Student: How does a nanobody grip a site where oily helix side chains sit among lysines, arginines and glutamates? The target is bacterial 2-amino-4-hydroxy-6-hydroxymethyldihydropteridine pyrophosphokinase.

Target sequence: MTEIAYIGIGSNVGQPLENCLSAIRLLGEMQGCRIDGRSGFYRTEPVGVEGQEWYVNAAVAITTERSPQHLLEGLLALEKKMGRVRKEKWGPRIIDLDLLIHGKRIIEEEGLIVPHPRMHERRFVLVPMADLAPTLVHPVYGKRMIDLLGACHDNGQDVIPLEEE

Starting nanobody, numbered sequentially: QVQLVESGGGLVQAGASLRLSCAASGSLLDSDFYAMGWYRQAPGKQRELVAAIWSVDSETNYADSVKGRFTISRDRAKNMVYLQMNSLKPEDTAVYYCNFEAFLPYGDYESWGQGTQVTVSS

In silico complex, binder last:
């Protein structure tokens, strides 16, 4: 069965924009998945960690034949693949991929919660999501992405479009 | 699981070329992201990476000692990986092992072939 899933993407290591672009390309290479669209890219102020580099964040819509569990497995493998350095089995994590929404599914299992349990509190998620899919209804809260963004508490975190697009 | 079968080893003179082949079969070949490659082990030494190639985007890694002389490639349709070894040196003498590694949510999977001997004489 085919559904549309939404993936949050972030990086603040090395070349964050290039990391996000690479992750999007690799998402489209996962079996049973194709890219439907993406948000613009945003620079976001890190929260709670002084001196940390700013993030680049985006959101991506994919058409997928995968269950939420199988899709999450692919996302985790992608994060590991991107974190590997040429000659080593592992390297620093350079990309964060979050499964935000998978069709209208609501899942609360150990290791898998869909819709993402914190997305409604995170401007760095909601700004790209409102860019990408402003009228998408959150399956649990029954509100559109643009309305969730409008209700999201402003913690002073800047979420700024990257380059004038 | 993944089963690996190497071939193509042998005895050659310094400066010669050899091509190693690795045939892969098994269920984890459907994984999104895996690497296949070659390690080698000389007598009394630790097994070391020679070259690796990813299942996607054909990204490759090479040990410094073989860069410019060895080329890894693959045939995705046949699940084959090849190591073209040019300008062989006596220090390349080793048992060469094919390796498969996949990243799985609950633990990485790794598999090895039985090895093929490469001997390079002076």
């Amino acid at each position: 069965m085919t559904e549309i899933a939404y993936i949050g993407i972030g990086s603040n290591v090395g070349q964050p924009l290039e990391n996000c672009l690479s992750a999007i390309r690799l998402l489209g290479e996962m079996q049973g998945c194709r890219i439907d669209g993406r948000s613009g890219f945003y620079r976001t102020e890190p929260v709670g960690v002084e001196g940390q580099e700013w993030y680049v964040n985006a959101a991506v819509a994919i058409t997928t034949e995968r269950s939420p569990q199988h899709l999450l497995e692919g996302l985790l493998a992608l994060e590991k693949k991107m974190g590997r350095v040429r000659k080593e089995k592992w390297g620093p994590r350079i990309i964060d991929l979050d499964l935000l929404i998978h069709g209208k599914r609501i899942i609360e299992e150990e290791g898998l919660i869909v819709p993402h349990p914190r997305m409604h509190e995170r401007r760095f998620v909601l700004v790209p999501m409102a860019d990408l899919a402003p009228t998408l209804v959150h399956p649990v809260y029954g509100k559109r992405m643009i309305d969730l963004l409008g209700a999201c508490h402003d913690n002073g975190q800047d979420v700024i479009p990257l380059e004038e697009e | 699981q993944v089963q690996l079968v190497e071939s193509g080893g042998g005895l050659v003179q310094a400066g010669a070329s050899l091509r190693l082949s690795c045939a892969a079969s098994g269920s984890l070949l459907d994984s999104d992201f895996y690497a296949m490659g070659w390690y080698r082990q000389a007598p009394g030494k630790q097994r070391e990476l020679v070259a690796a190639i990813w299942s996607v985007d054909s990204e490759t890694n090479y040990a410094d000692s073989v860069k410019g002389r060895f080329t890894i490639s693959r045939d995705r349709a046949k699940n084959m990986v090849y190591l073209q070894m040019n300008s062989l040196k006596p220090e390349d003498t080793a048992v060469y092992y094919c390796n498969f590694e996949a990243f799985l949510p609950y633990g990485d999977y790794e598999s090895w072939g039985q090895g093929t001997q490469v001997t390079v004489s002076s």

Tutor: It has to cover nonpolar surface while accommodating the surrounding charges. Every structure and binding effect we discuss is computed, not measured.

Student: Could the first trial, D32I+E101D, weaken the interaction?

Tutor: Yes, it likely does. Binder D32 in CDR1 forms a salt bridge with target R66, as E101 in CDR3 does with target R84. Isoleucine removes one charge and aspartate shortens the other's reach, but the variant's placement is too uncertain to blame either.

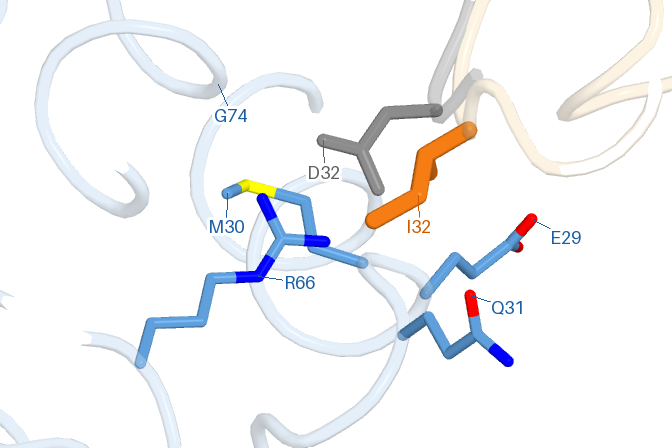
D32I (old side chain gray, new orange) is laid onto the earlier pose near target M30 and R66 (blue). Throughout, dashed lines are the polar contacts of just the one model drawn; the discussion ignores those that don't recur across predictions.

Student: Does D32S+E110L disrupt association?

Tutor: Yes, association is predicted to suffer, with no reliable pose. Binder E110 in CDR3 has no steady partner here, so losing the bridge to target R66 is a plausible, unproven cause.

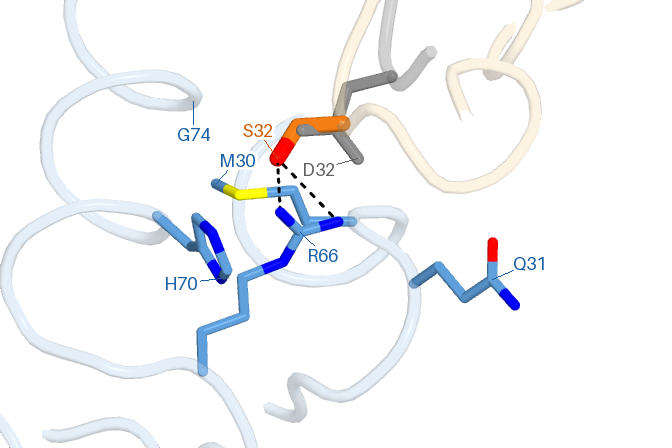
D32S is shown with target M30, Q31 and R66.

Student: What happens to affinity with E101W?

Tutor: Predicted affinity holds steady. Tryptophan trades the salt bridge for packing against target R84 and K89, while binder L49 loses target K87. A broad ring lying along these long side chains may offset the lost charge.

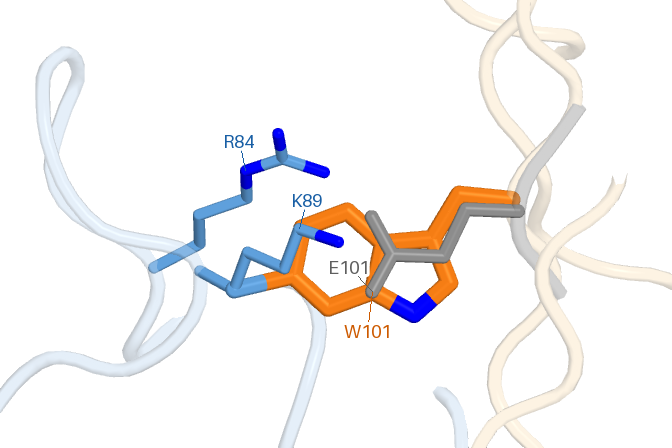
E101W is shown with target R84 and K89.

Student: How should F33I+D108Y rank against the incumbent, the best design so far?

Tutor: Below it in predicted binding, with its position unresolved. Binder F33 in CDR1 nestles among target L26, M30, A77, L78 and K81, while D108 in CDR3 pairs with target K80. Losing either the ring or the charge could hurt.

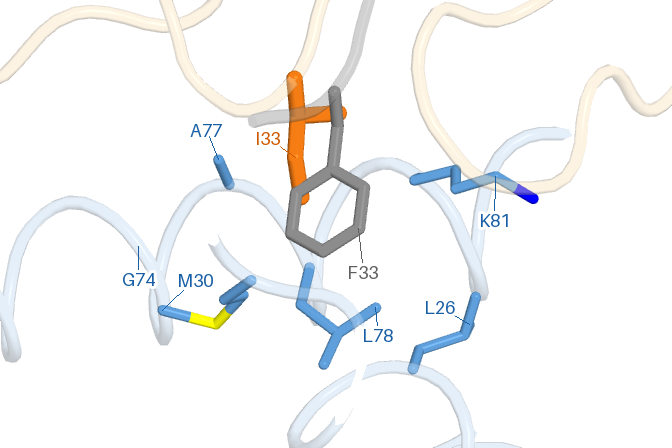
F33I is shown with target L26, M30, A77 and L78.

Student: Could N61V weaken the interaction?

Tutor: Unlikely; it should stay similar. Binder N61 in CDR2 only grazes target V85 and K87. Valine rests against target R86, but binder L49 loses target K87, perhaps an even trade. The starting design stays.

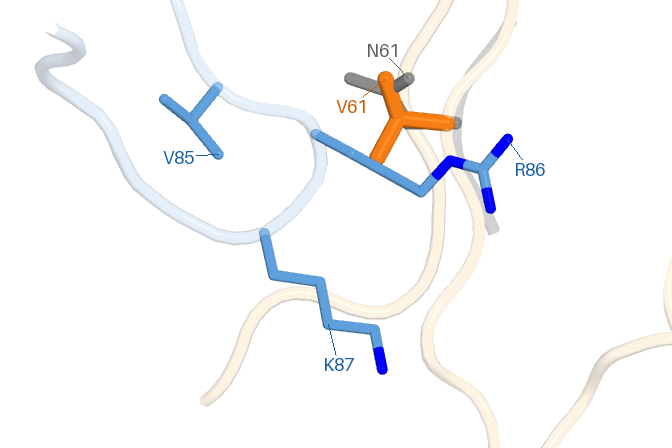
N61V is shown with target V85, R86 and K87.

Student: Does F33Y+N61G disrupt association?

Tutor: Yes, in the prediction, which yields no dependable pose. Tyrosine would bring a hydroxyl into the target's oily patch, and glycine may loosen the binder's CDR2. Their effects cannot be separated.

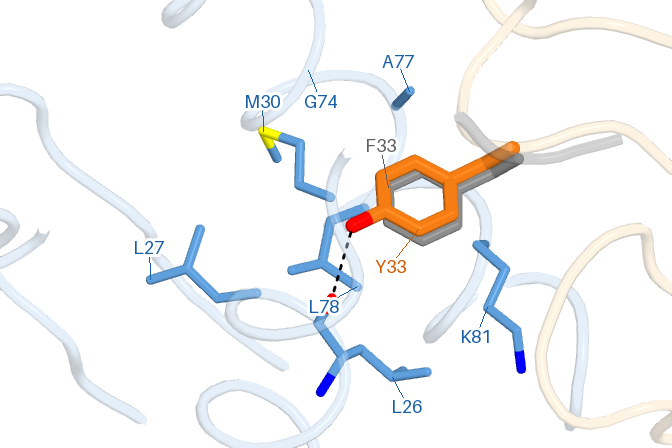
F33Y is shown with target L26, M30 and L78.

Student: What happens to affinity with A35L+L104N?

Tutor: Predicted affinity rises, making this the incumbent. In CDR1, leucine just reaches target R84, where alanine had no steady contact. In CDR3, position 104 loses its backbone hydrogen bond to target K80, but P105 gains target L76 and Y106 hydrogen-bonds to target Q69. Neither change earns the credit yet.

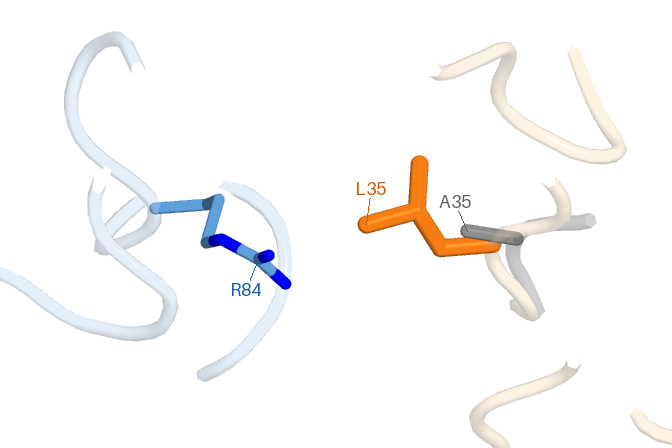
A35L is shown with target R84.

Student: Where should L35D rank?

Tutor: Below the incumbent in predicted binding, without a trustworthy pose. An acid near target R84 looks attractive, but I infer that this short one pays for shedding water without reaching a partner.

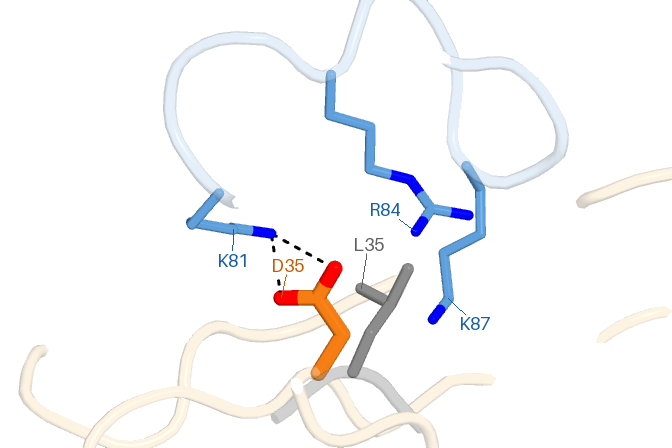
L35D is shown with target K81, R84 and K87.

Student: Could L35D+F103L weaken the interaction?

Tutor: Yes, likely by a lot, and the pose is again uncertain. Binder F103 in CDR3 lies against target K80 and W90. The drop exceeds that of L35D alone, suggesting leucine replaces the ring poorly in this setting.

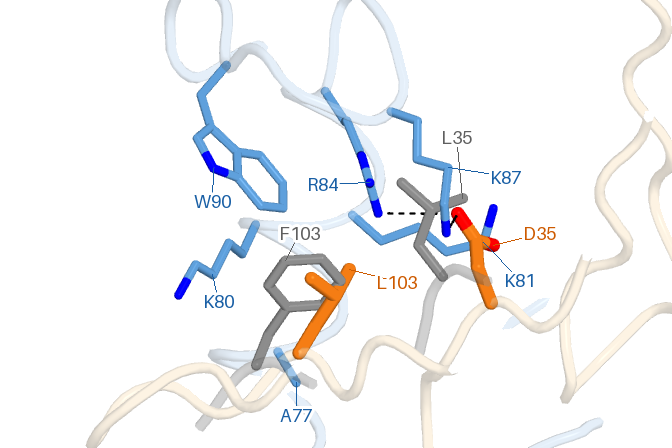
F103L and L35D are shown with target K80, R84 and W90.

Student: Does N61E+F103I disrupt association?

Tutor: No, predicted association improves greatly, and both changes carry forward. Binder E61 keeps target R86, adds K87 and hydrogen-bonds to its backbone; a long acid plausibly suits this basic loop. Binder I103 contacts target A77 and K80, leaving W90. Binder L35 also reaches target K87, and framework Y39 hydrogen-bonds to target E88.

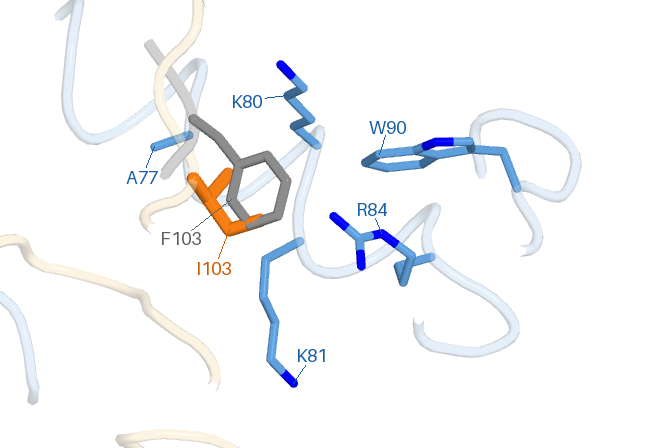
F103I is shown with target A77, K80 and W90.

Student: What happens to affinity with V56I+E61N?

Tutor: Predicted affinity falls. In CDR2, isoleucine touches the same target L26 and E29 as valine. Asparagine merely brushes target R86, and the hydrogen bonds to target K87, E88 and Q31 disappear. That points toward position 61, without clearing I56.

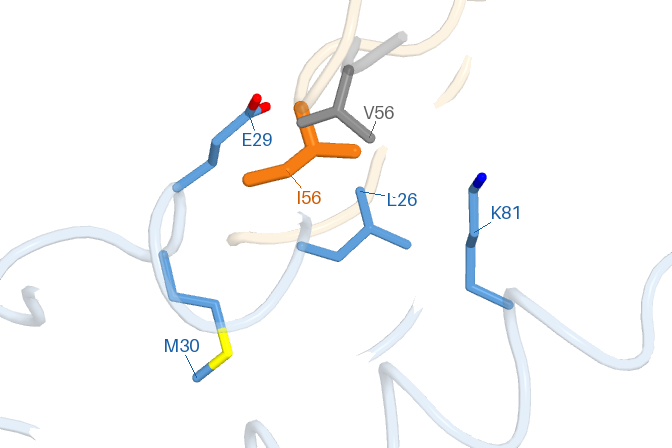
V56I is shown with target L26 and E29.

Student: How should E61N+N104L rank?

Tutor: Level with the incumbent in predicted binding, so nothing is kept. Asparagine again loses the hydrogen bond to target K87, and binder E110 loses its salt bridge there. Position 104, whose backbone bond to target K80 has returned in the incumbent, keeps it as leucine. Opposing effects could be cancelling.

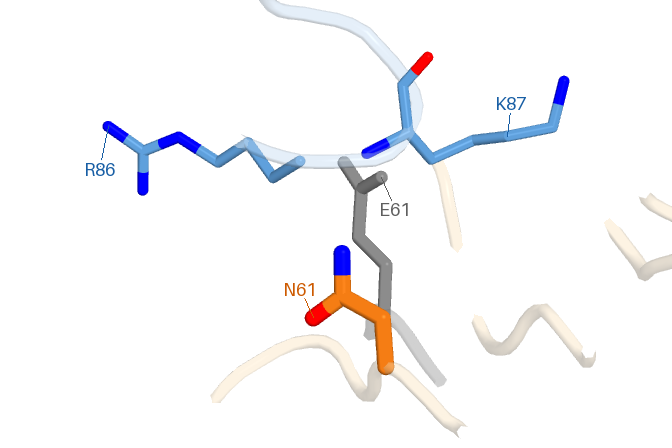
E61N is shown with target R86 and K87.

Student: Could N104L alone weaken the interaction?

Tutor: Unlikely; it should strengthen it, and this becomes the incumbent. The backbone bond to target K80 persists while contacts with target A77 and Q69 go, so the contacts don't explain the gain. Compared with the previous trial, it does show that the predictions prefer E61 to N61.

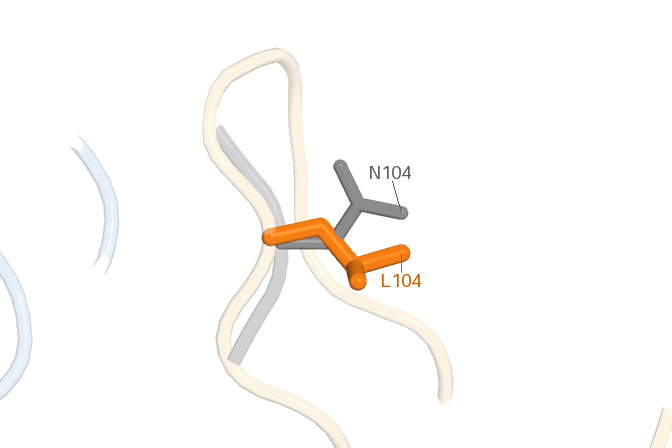
N104L is shown with no target residue close enough to draw.

Student: Does E61N+I103F disrupt association?

Tutor: Yes, severely, according to the prediction. The binder loses its hydrogen bonds to target K87 and E88, and position 103 swaps target K81 for A77 and W90. The E61N+N104L variant differs only in having I103 and appears to fare better, so the branched side chain probably fits better than the ring.

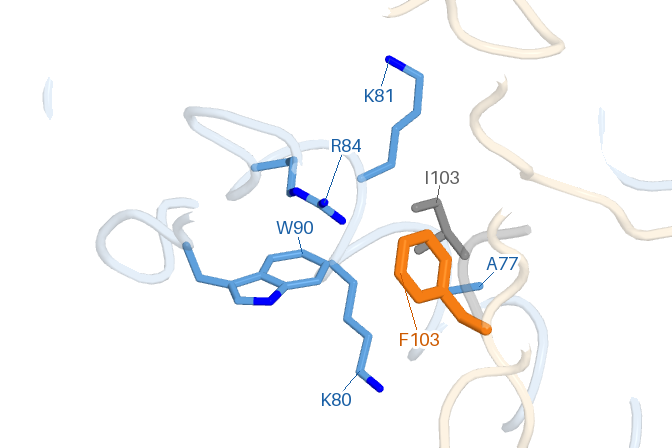
I103F is shown with target K80, K81 and W90.

Student: What happens to affinity with D32G+F33Y?

Tutor: Predicted affinity falls steeply, leaving no credible pose. Binder D32 now contacts target M30, R66 and the Q31 backbone. Glycine strips away its side chain while tyrosine adds polarity next door, and either could unseat CDR1.

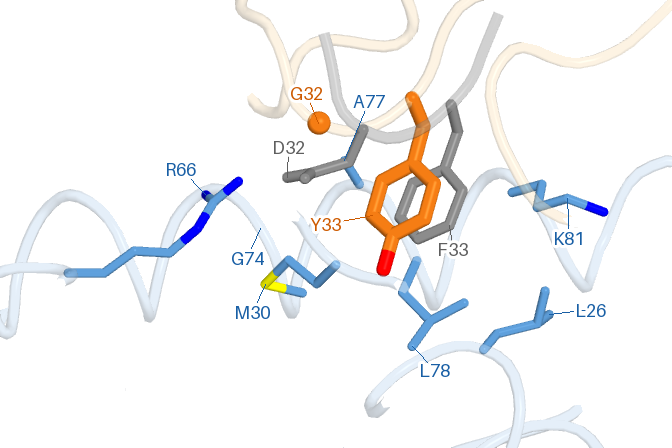
F33Y and D32G are shown with target L26, M30 and R66.

Student: Where should P105H+E110W rank?

Tutor: Far below the incumbent in predicted binding. Histidine keeps proline's contacts with target E73 and L76, but may leave CDR3 less rigid. Tryptophan gives up the salt bridge to target K87 to lean on target E88. Both may contribute.

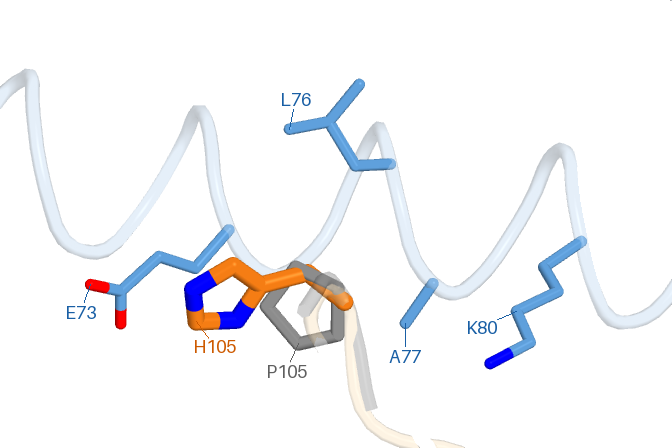
P105H is shown with target E73 and L76.

Student: Could F33I+E101D weaken the interaction?

Tutor: Yes, probably greatly, with no settled placement. Isoleucine may underfill the target's oily patch, and aspartate may fall short of target R84 and K87, both now bridged by binder E101. Neither change is isolated.

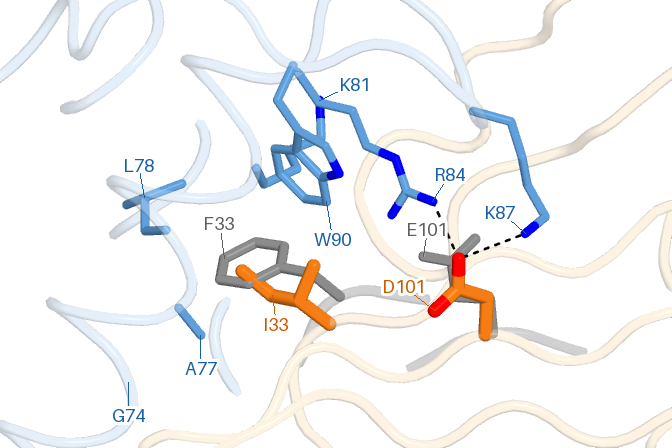
F33I and E101D are shown with target L78, R84 and K87.

Student: Which design is best overall?

Tutor: The one carrying A35L+N61E+F103I, with the original L104 restored. Its modelled interface is confident, and its predicted binding is far better than the start's.

Final sequence: QVQLVESGGGLVQAGASLRLSCAASGSLLDSDFYLMGWYRQAPGKQRELVAAIWSVDSETEYADSVKGRFTISRDRAKNMVYLQMNSLKPEDTAVYYCNFEAILPYGDYESWGQGTQVTVSS

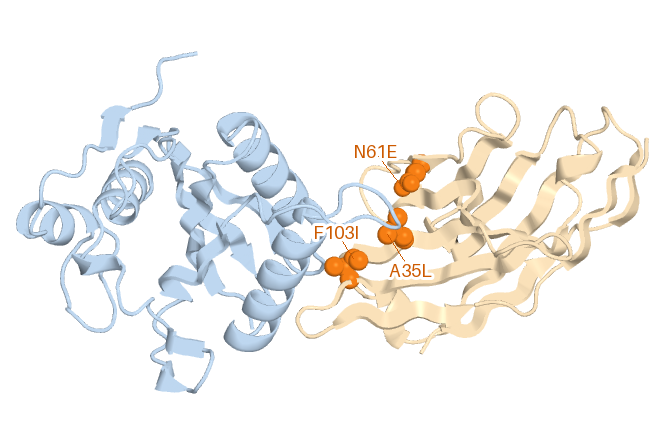
The final complex shows the target in pale blue, the binder in pale orange and the changed side chains as orange spheres.

Student: So what does this target want from a binder?

Tutor: The predictions favor a nonpolar core ringed by acids. Binder F33 covers the patch around target L26, M30 and L78, with W54, V56, I103 and P105 extending the packing. Leucine is favored at 35 and 104, and glutamate at 61 for the target's R86 and K87 loop. Acids meet the other positive charges: binder D32 with target R66, D57 with R25, E59 with K81, D108 with K80, E101 with R84 and K87, and E110 with K87.

They argue against aspartate at 35, and against returning to N61 or F103. Every variant altering D32 or F33 ranks lower, as do those with E101D or P105H+E110W, though always with changes paired. Tryptophan at 101 is tolerated in the starting design, so packing can sometimes stand in for charge.